# Side-chain replacements in an antibody Fv against a Pcc1-like subunit

The target was a Pcc1-like subunit of the KEOPS complex from an unclassified Methanoregula, possibly a single domain of that protein. The site was a largely helical surface mixing acidic and nonpolar side chains.

Target sequence: MQIEGTISTTHERAGCVADALRPDNLSSMETRAEGDRVITTISGRQVRSVIATVDDYLMNLAIAEDACSVSPHTAGAGRTRPAGKQEPR

Starting Fv: VH: EVKLVESGGGLVQPGGSRKLSCAASGFTFSNEAMAWVRQAPGKGPEWVAFITGRSGREYYADTVTGRFTISRENAKNTLYLEMSSLRSEDTAMYYCARSTFDRRTRIPFDYWGQGTSVTVSS VL: DVVMTQTPLSLPVSLGDQASISCRSSQSLEESYWSNAVHWYLQKPGQSPKLLIYKVSNRASGVPDRFSGSGSGTDFTLKISRVEAEDLGVYFCSQRFRGRYTFGGGTKLEIK

Folding the sequences together gives this model.
């Protein structure tokens, strides 16, 4: 049996977040940015493996979102880091 | 360069409380996840707690859940660990550690402070 | 929780020897997101741990190429092709599974 799921989250710097997540993906995962959304598909044969993957993906998502943020006191400096933060799904 | 400096350790009675601080510099603190890791003499490190950057999500080891609280003050570039109901097995060197984004990957605990010692003894 | 077991506990070597340090997890890390990401640290006497290898085989900045890591599933290995005096100390492996980090108990690399 194959289990498939999609996680879609909204971010000000969706491209930055997607690029930060993709190198950590398993071969069963695909991550892309569309506009202000990060969209990740996860598949697997075992519920436990999918749940564990989702748990650690969401932790990395929060880390990536924060790393892609721009500090309020350095806003507009032209840095590679994004502004603000967003709620995950 | 990256610097992490812990303080607030010392001798504490069992059942007591203590608050540790970690002063960070050399990086954008609010963007980086942070952790506390402790090490008893002669033992391997034991992860204690982890907190994400601006999003502030907290994770705890089972051994400290309900007794310890990780927090951060991003405006002051400072990480905290509030410890309560201390036990002799909490005796250790407590390190502040950074988990960072590299362009290609997440690297947990890429920089560690020098540590602050906590001794729980009657 | 995942337990990381290191062997040997102590590894006496002569300078210039090859050294091999093993880390085994209590359950397979291969099919979980980021859990096949075992990391290695070196702690020299009187110092805090320093990152050596991340995500199984990637050397941290400034780490010489005589250090290499490999492994998958439950079995992970750190190798040193030619031990130098600066390599002496205690080596720890670590991993993350479902938001929880664990470390091995350590392997002391010391002079024979």
């Amino acid at each position: 049996m194959q289990i498939e799921g999609t996680i879609s989250t909204t971010h000000e710097r969706a491209g930055c977040v997607a690029d930060a997540l993709r190198p950590d993906n398993l071969s069963s995962m695909e991550t892309r940015a569309e506009g202000d959304r990060v969209i990740t598909t996860i598949s697997g044969r075992q519920v436990r493996s999918v749940i564990a993957t989702v748990d650690d993906y969401l932790m990395n998502l929060a880390i990536a979102e924060d790393a892609c943020s721009v500090s309020p006191h350095t806003a507009g400096a032209g840095r590679t880091r994004p502004a603000g933060k967003q709620e995950p799904r | 360069e990256v610097k992490l400096v812990e303080s607030g350790g010392g001798l504490v009675q069992p059942g007591g409380s203590r608050k540790l601080s970690c002063a960070a510099s050399g990086f954008t603190f609010s963007n980086e996840a942070m952790a506390w890791v402790r090490q008893a003499p002669g033992k391997g490190p034991e992860w204690v707690a982890f907190i994400t950057g601006r999003s502030g999500r907290e994770y705890y080891a089972d051994t400290v859940t309900g007794r310890f609280t990780i927090s951060r003050e991003n405006a002051k570039n400072t990480l905290y660990l509030e410890m309560s109901s201390l036990r002799s097995e909490d005796t250790a060197m407590y390190y502040c550690a950074r988990s960072t984004f590299d362009r290609r990957t997440r690297i947990p605990f890429d920089y560690w402070g020098q540590g602050t010692s906590v001794t729980v003894s009657s | 929780d995942v337990v990381m077991t290191q062997t040997p506990l102590s590894l006496p070597v002569s300078l210039g020897d090859q050294a091999s340090i093993s880390c085994r997890s209590s359950q397979s890390l291969e099919e979980s997101y980021w859990s096949n990401a075992v990391h290695w640290y070196l702690q020299k006497p009187g110092q805090s741990p320093k990152l050596l290898i991340y995500k199984v085989s990637n050397r941290a900045s400034g780490v010489p190429d005589r250090f290499s890591g490999s492994g998958s599933g439950t079995d992970f290995t750190l190798k040193i092709s030619r031990v130098e005096a600066e390599d002496l100390g205690v080596y720890f492996c670590s991993q993350r599974f479902r938001g929880r980090y664990t470390f091995g108990g350590g392997t002391k690399l010391e002079i024979k």

Residues are numbered sequentially along each chain, and binder residues are marked VH or VL. All structures and binding effects here were computed, and none was measured experimentally.

## VH S30T

Predicted affinity stayed about the same with VH S30T, which was not kept. Neither side chain at this CDR-H1 position held a steady target contact. VH Arg54 gained a hydrogen bond to target Ser69, without apparent benefit.

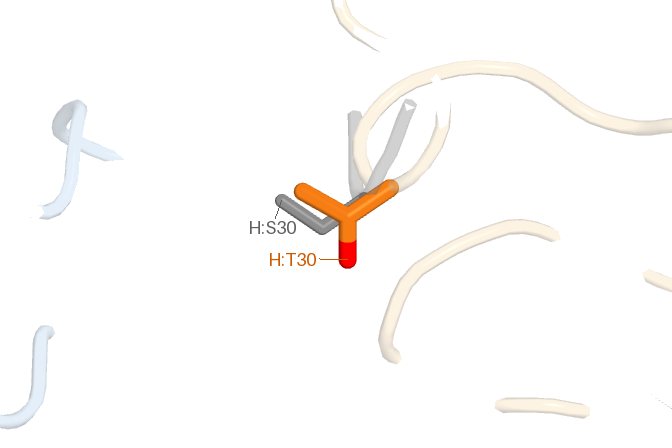
VH S30T, with no target residue near enough to draw; close-ups show old side chains in gray, new ones in orange and target residues in blue. Here and below, any dashes link polar atoms that lie close in one sampled model; the text goes by what most predictions agree on, which may be fewer bonds.

## VH S55R

VH S55R sharply decreased predicted affinity. In CDR-H2, the serine had hydrogen-bonded to target Asp66 through both backbone and side chain. The mutant could not be placed reliably on the target. Although arginine can pair with aspartate, this spot probably needed a short hydroxyl side chain.

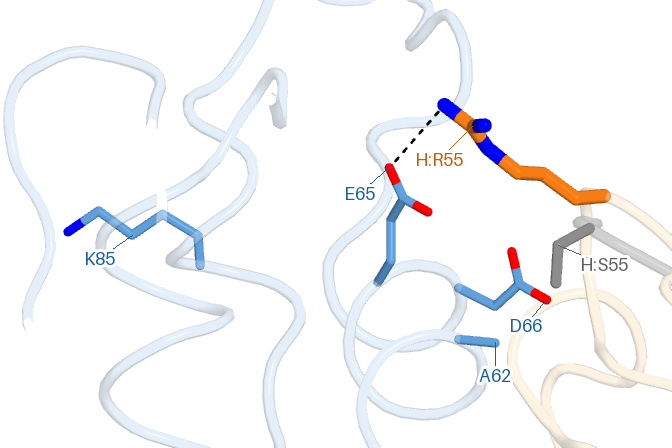
VH S55R with target Ala62, Glu65 and Asp66.

## VL G99F

The modelled interaction got weaker with VL G99F. This CDR-L3 position kept its backbone hydrogen bond to target Asp56 and added packing against Asp55 and Met59. However, the Fv shifted, and VL Arg96 lost its salt bridge and other contacts with target Asp56. The ring may have been too bulky to fit without disturbing the loop.

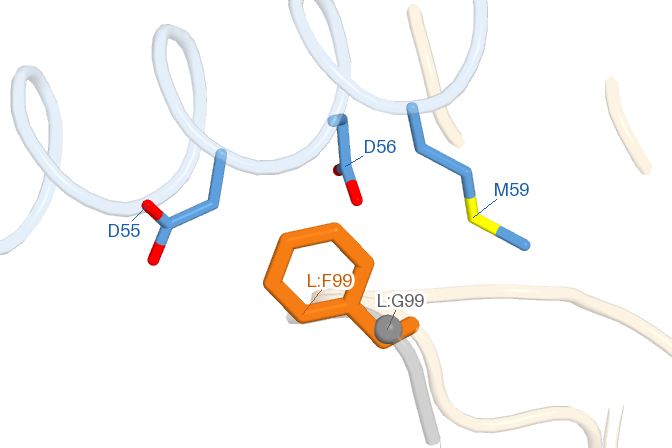
VL G99F with target Asp55, Asp56 and Met59.

## VH R57K

With VH R57K, predicted affinity decreased. Lysine preserved both the positive charge and the packing against target Ala62 at this CDR-H2 position. The Fv shifted, but the contacts did not explain the loss.

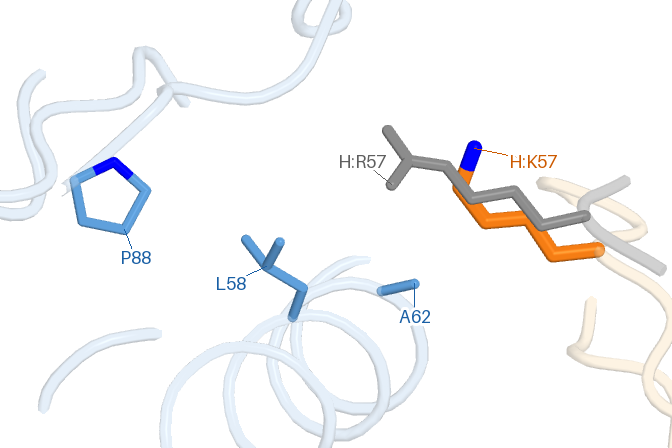
VH R57K with target Leu58, Ala62 and Pro88.

## VH T105I, VL Y33R and VL R96N

Combining VH T105I, VL Y33R and VL R96N weakened the modelled interaction. VL Tyr33, in CDR-L1, had lain against target Asp24, Leu26, Met29, Thr53, Asp56 and Asn60, hydrogen-bonding to the last. Arginine only grazed Leu26 and Met29.

VL Asn96 kept none of its predecessor's contacts with target Asp56, Met59 and Asn60, while VH position 105 had no steady contact in either form. The Fv moved, and VL Arg98 lost its salt bridge to target Asp55. The VL replacements were the likelier causes, though their effects could not be separated.

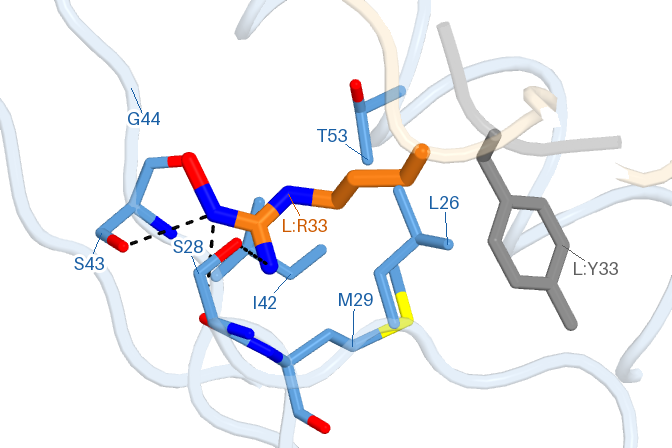
VL Y33R with target Leu26, Met29 and Thr53.

## VL Y33L

VL Y33L lowered predicted affinity. Leucine reached only target Leu26 and Ser27, giving up the tyrosine's broad packing and its hydrogen bond to Asn60. VL Trp34 gained contact with target Asp56, but a smaller aliphatic group apparently could not stand in for the flat, hydroxyl-bearing ring.

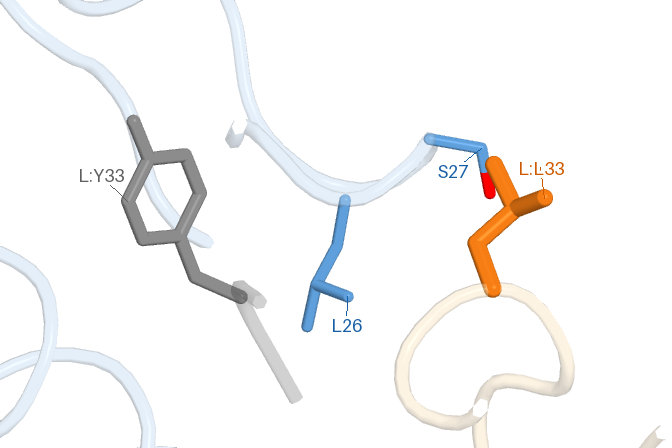
VL Y33L with target Leu26 and Ser27, the old binder superimposed on the new pose.

## VH R106L

VH R106L strengthened the modelled interaction and became the running best. In CDR-H3, the arginine had only brushed target Asp24, Asn60 and Ile63. Leucine packed against Ile63, and its backbone hydrogen-bonded to Asp24. Exchanging a poorly engaged charge for nonpolar packing plausibly outweighed the loosened contact between VH Arg57 and target Ala62.

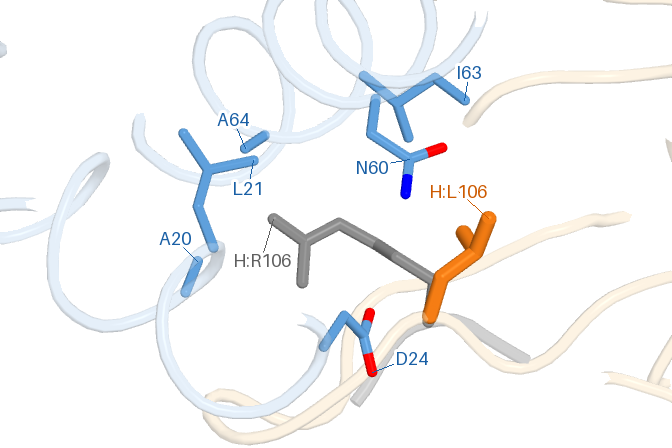
VH R106L with target Asp24, Asn60 and Ile63.

## VH R57D

Predicted affinity fell with VH R57D. Both residues made only glancing contact with target Ala62, but VH Leu106 lost its hydrogen bond to target Asp24. An added negative charge may have suited this acidic surface poorly, although charge alone could not explain why lysine had also fallen short.

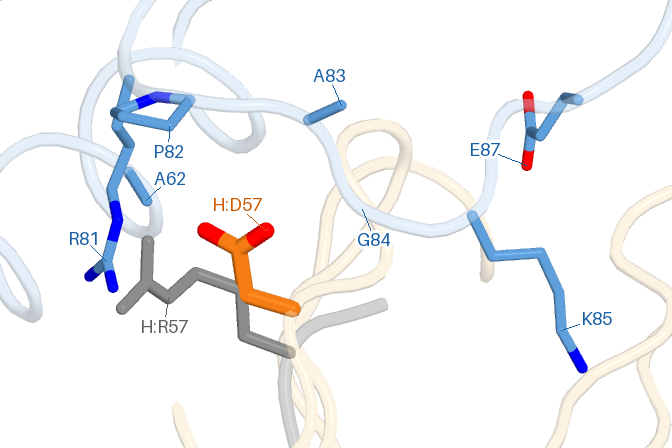
VH R57D with target Ala62, Arg81, Lys85 and Glu87.

## VH G53T, VH Y59V and VL F97M

The modelled interaction became much weaker when VH G53T, VH Y59V and VL F97M were combined. VH Gly53 had made a backbone hydrogen bond to target Asp66, VH Tyr59 had packed against target Met59, and VL Phe97 against target Ala52. No dependable binding pose emerged for the mutant. Crowding at the former glycine or the loss of aromatic packing could have been responsible, but no replacement was tested alone.

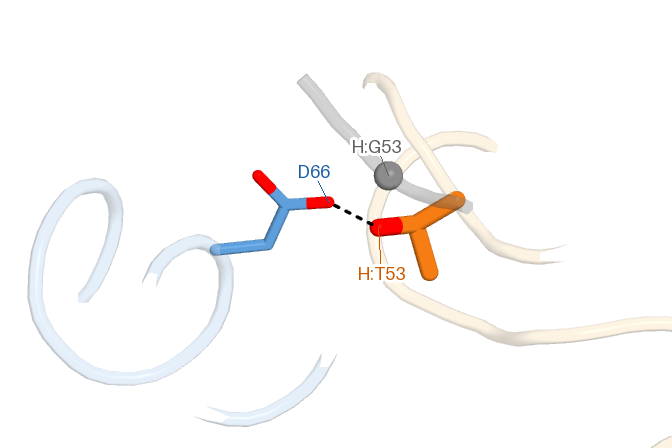
VH G53T with target Asp66.

## VH N31S, VH S55T and VL R96I

Together, VH N31S, VH S55T and VL R96I increased predicted affinity, and all were carried into the running best. VH Thr55 retained the serine's hydrogen bonds to target Asp66, added one to the Ala62 backbone, and packed against Ala62, Glu65 and Asp66. Threonine keeps the hydroxyl while adding a methyl group, which may have improved the fit.

VH Ser31 gave up a backbone hydrogen bond with target Ala67 and touched that region only lightly. VL Ile96 kept packing against target Met59 but lost the polar contacts with Asp56 and Asn60. As the Fv shifted, VH Thr52 and VH Arg57 settled against target Ala62, and VH Leu106 lost its hydrogen bond to target Asp24. The gain belonged to the combination, which showed that the salt bridge to Asp56 was dispensable in this setting.

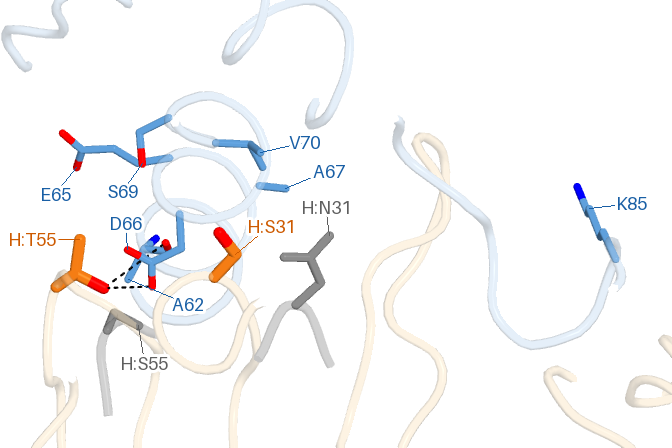
VH S55T and VH N31S with target Ala62, Glu65, Asp66, Ala67 and Val70.

## VL G99T

The modelled interaction got stronger with VL G99T, which joined the running best. Threonine preserved the backbone hydrogen bond to target Asp56 and added packing against Asp55 and Met59. Phenylalanine had reached the same residues, but threonine displaced no other contacts. Its smaller size was a likely reason, although the neighboring VL position 96 had also changed in the meantime.

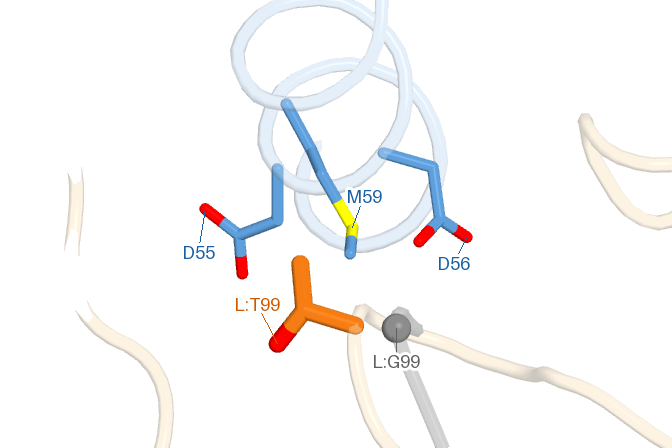
VL G99T with target Asp55, Asp56 and Met59.

## VH T100G, VH D102S and VL Y33R

Predicted affinity dropped steeply for the mutant carrying VH T100G, VH D102S and VL Y33R. VL Arg33 kept the hydrogen bond to target Asn60 and packed against Asp24 and Leu26, but lost contact with Met29, Thr53, Asp56 and Tyr57. In CDR-H3, VH Gly100 lost a faint contact with target Arg79, and VH position 102 remained unengaged.

The Fv shifted, pulling VH Arg104 off target Pro23 and VL Trp34 off target Asn60, despite new contacts elsewhere. Losing the aromatic ring probably contributed, and glycine may also have loosened CDR-H3.

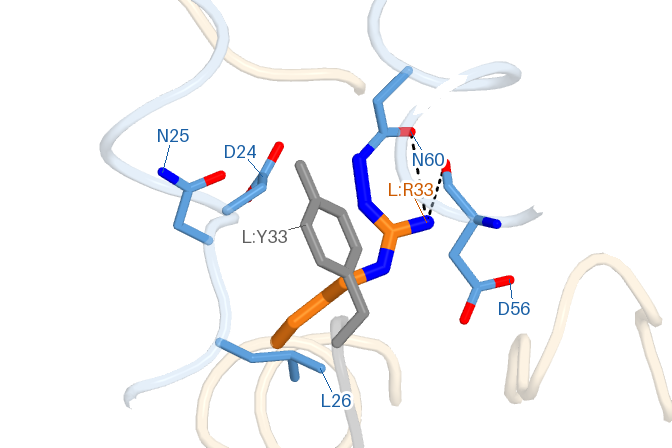
VL Y33R with target Asp24, Leu26, Asp56 and Asn60, the old binder superimposed on the new pose.

## VH S31K

VH S31K left predicted affinity essentially unchanged and was not retained. The replacement traded packing against target Val70 for a hydrogen bond to the Ser69 backbone, apparently an even exchange at the edge of the site.

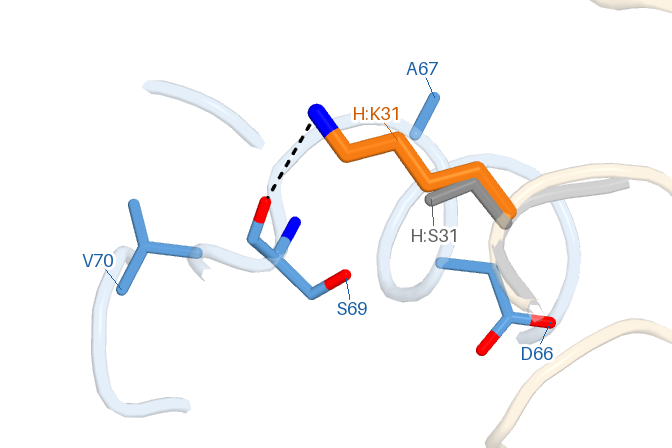
VH S31K with target Asp66, Ala67, Ser69 and Val70.

## VL Y33F

A decrease in predicted affinity followed VL Y33F. Phenylalanine preserved most of the packing but lost the hydrogen bond to target Asn60 and the contact with Asp24. VH Thr105 also lost its hydrogen bond to target Asp24, while VH Arg54 gained one to the target Asp66 backbone. Since only the hydroxyl had been removed, it appeared to matter alongside the ring.

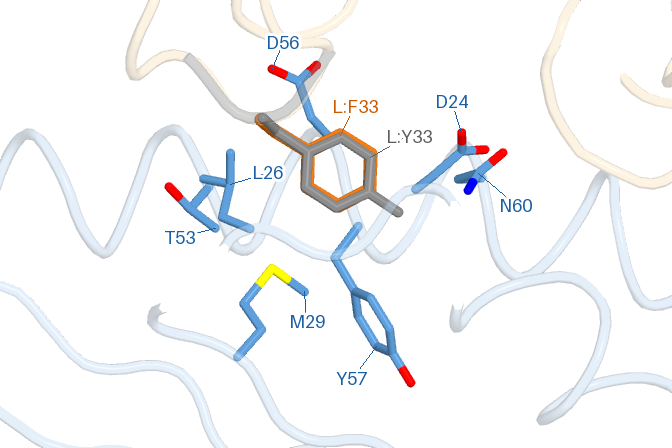
VL Y33F with target Asp24, Met29, Thr53, Asp56, Tyr57 and Asn60.

## VH D102S

The modelled interaction held roughly level with VH D102S, so the running best stood. Neither residue made steady contact with the target. This suggested that the other replacements had driven the steep loss in the earlier mutant containing VH D102S.

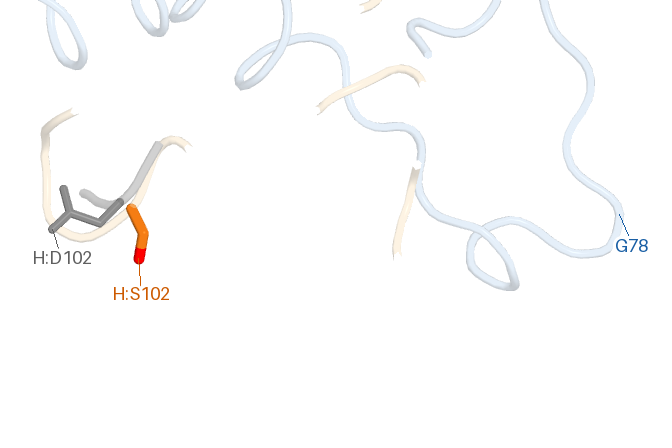
VH D102S with target Gly78.

## The resulting design and what the target favored

The best design carried VH N31S, VH S55T, VH R106L, VL R96I and VL G99T. Its predicted affinity was far higher than that of the starting Fv, and its interface was modelled with confidence.

Final Fv: VH: EVKLVESGGGLVQPGGSRKLSCAASGFTFSSEAMAWVRQAPGKGPEWVAFITGRTGREYYADTVTGRFTISRENAKNTLYLEMSSLRSEDTAMYYCARSTFDRRTLIPFDYWGQGTSVTVSS VL: DVVMTQTPLSLPVSLGDQASISCRSSQSLEESYWSNAVHWYLQKPGQSPKLLIYKVSNRASGVPDRFSGSGSGTDFTLKISRVEAEDLGVYFCSQIFRTRYTFGGGTKLEIK

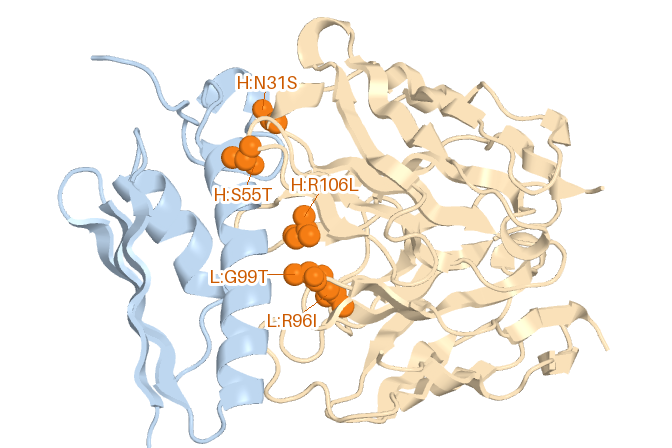
The final complex, with the target in pale blue, the binder in pale orange and side chains that differ from the start as orange spheres.

The predictions favored tyrosine at VL 33, with its ring across the patch around target Met29, Thr53 and Tyr57 and its hydroxyl bonded to Asn60. At target Asp66, they favored a short hydroxyl side chain at VH 55, supported by backbone hydrogen bonds from CDR-H2.

Around target Met59 and Ile63, the modelled preference was for compact packing from VH Leu106 and VL Thr99, alongside VH Phe50, VH Tyr59, VH Phe101 and VL Ile96. Salt bridges from VL Lys55 to target Asp24 and from VL Arg98 to target Asp55 flanked this core, though neither was tested directly.

The predictions argued against arginine at VH 55, a bulky ring at VL 99, lysine or aspartate in place of VH Arg57, and every replacement tried for VL Tyr33. Adding positive charge was no general route to higher predicted affinity on this acidic surface, where close fit and well-placed hydroxyls appeared to count for more.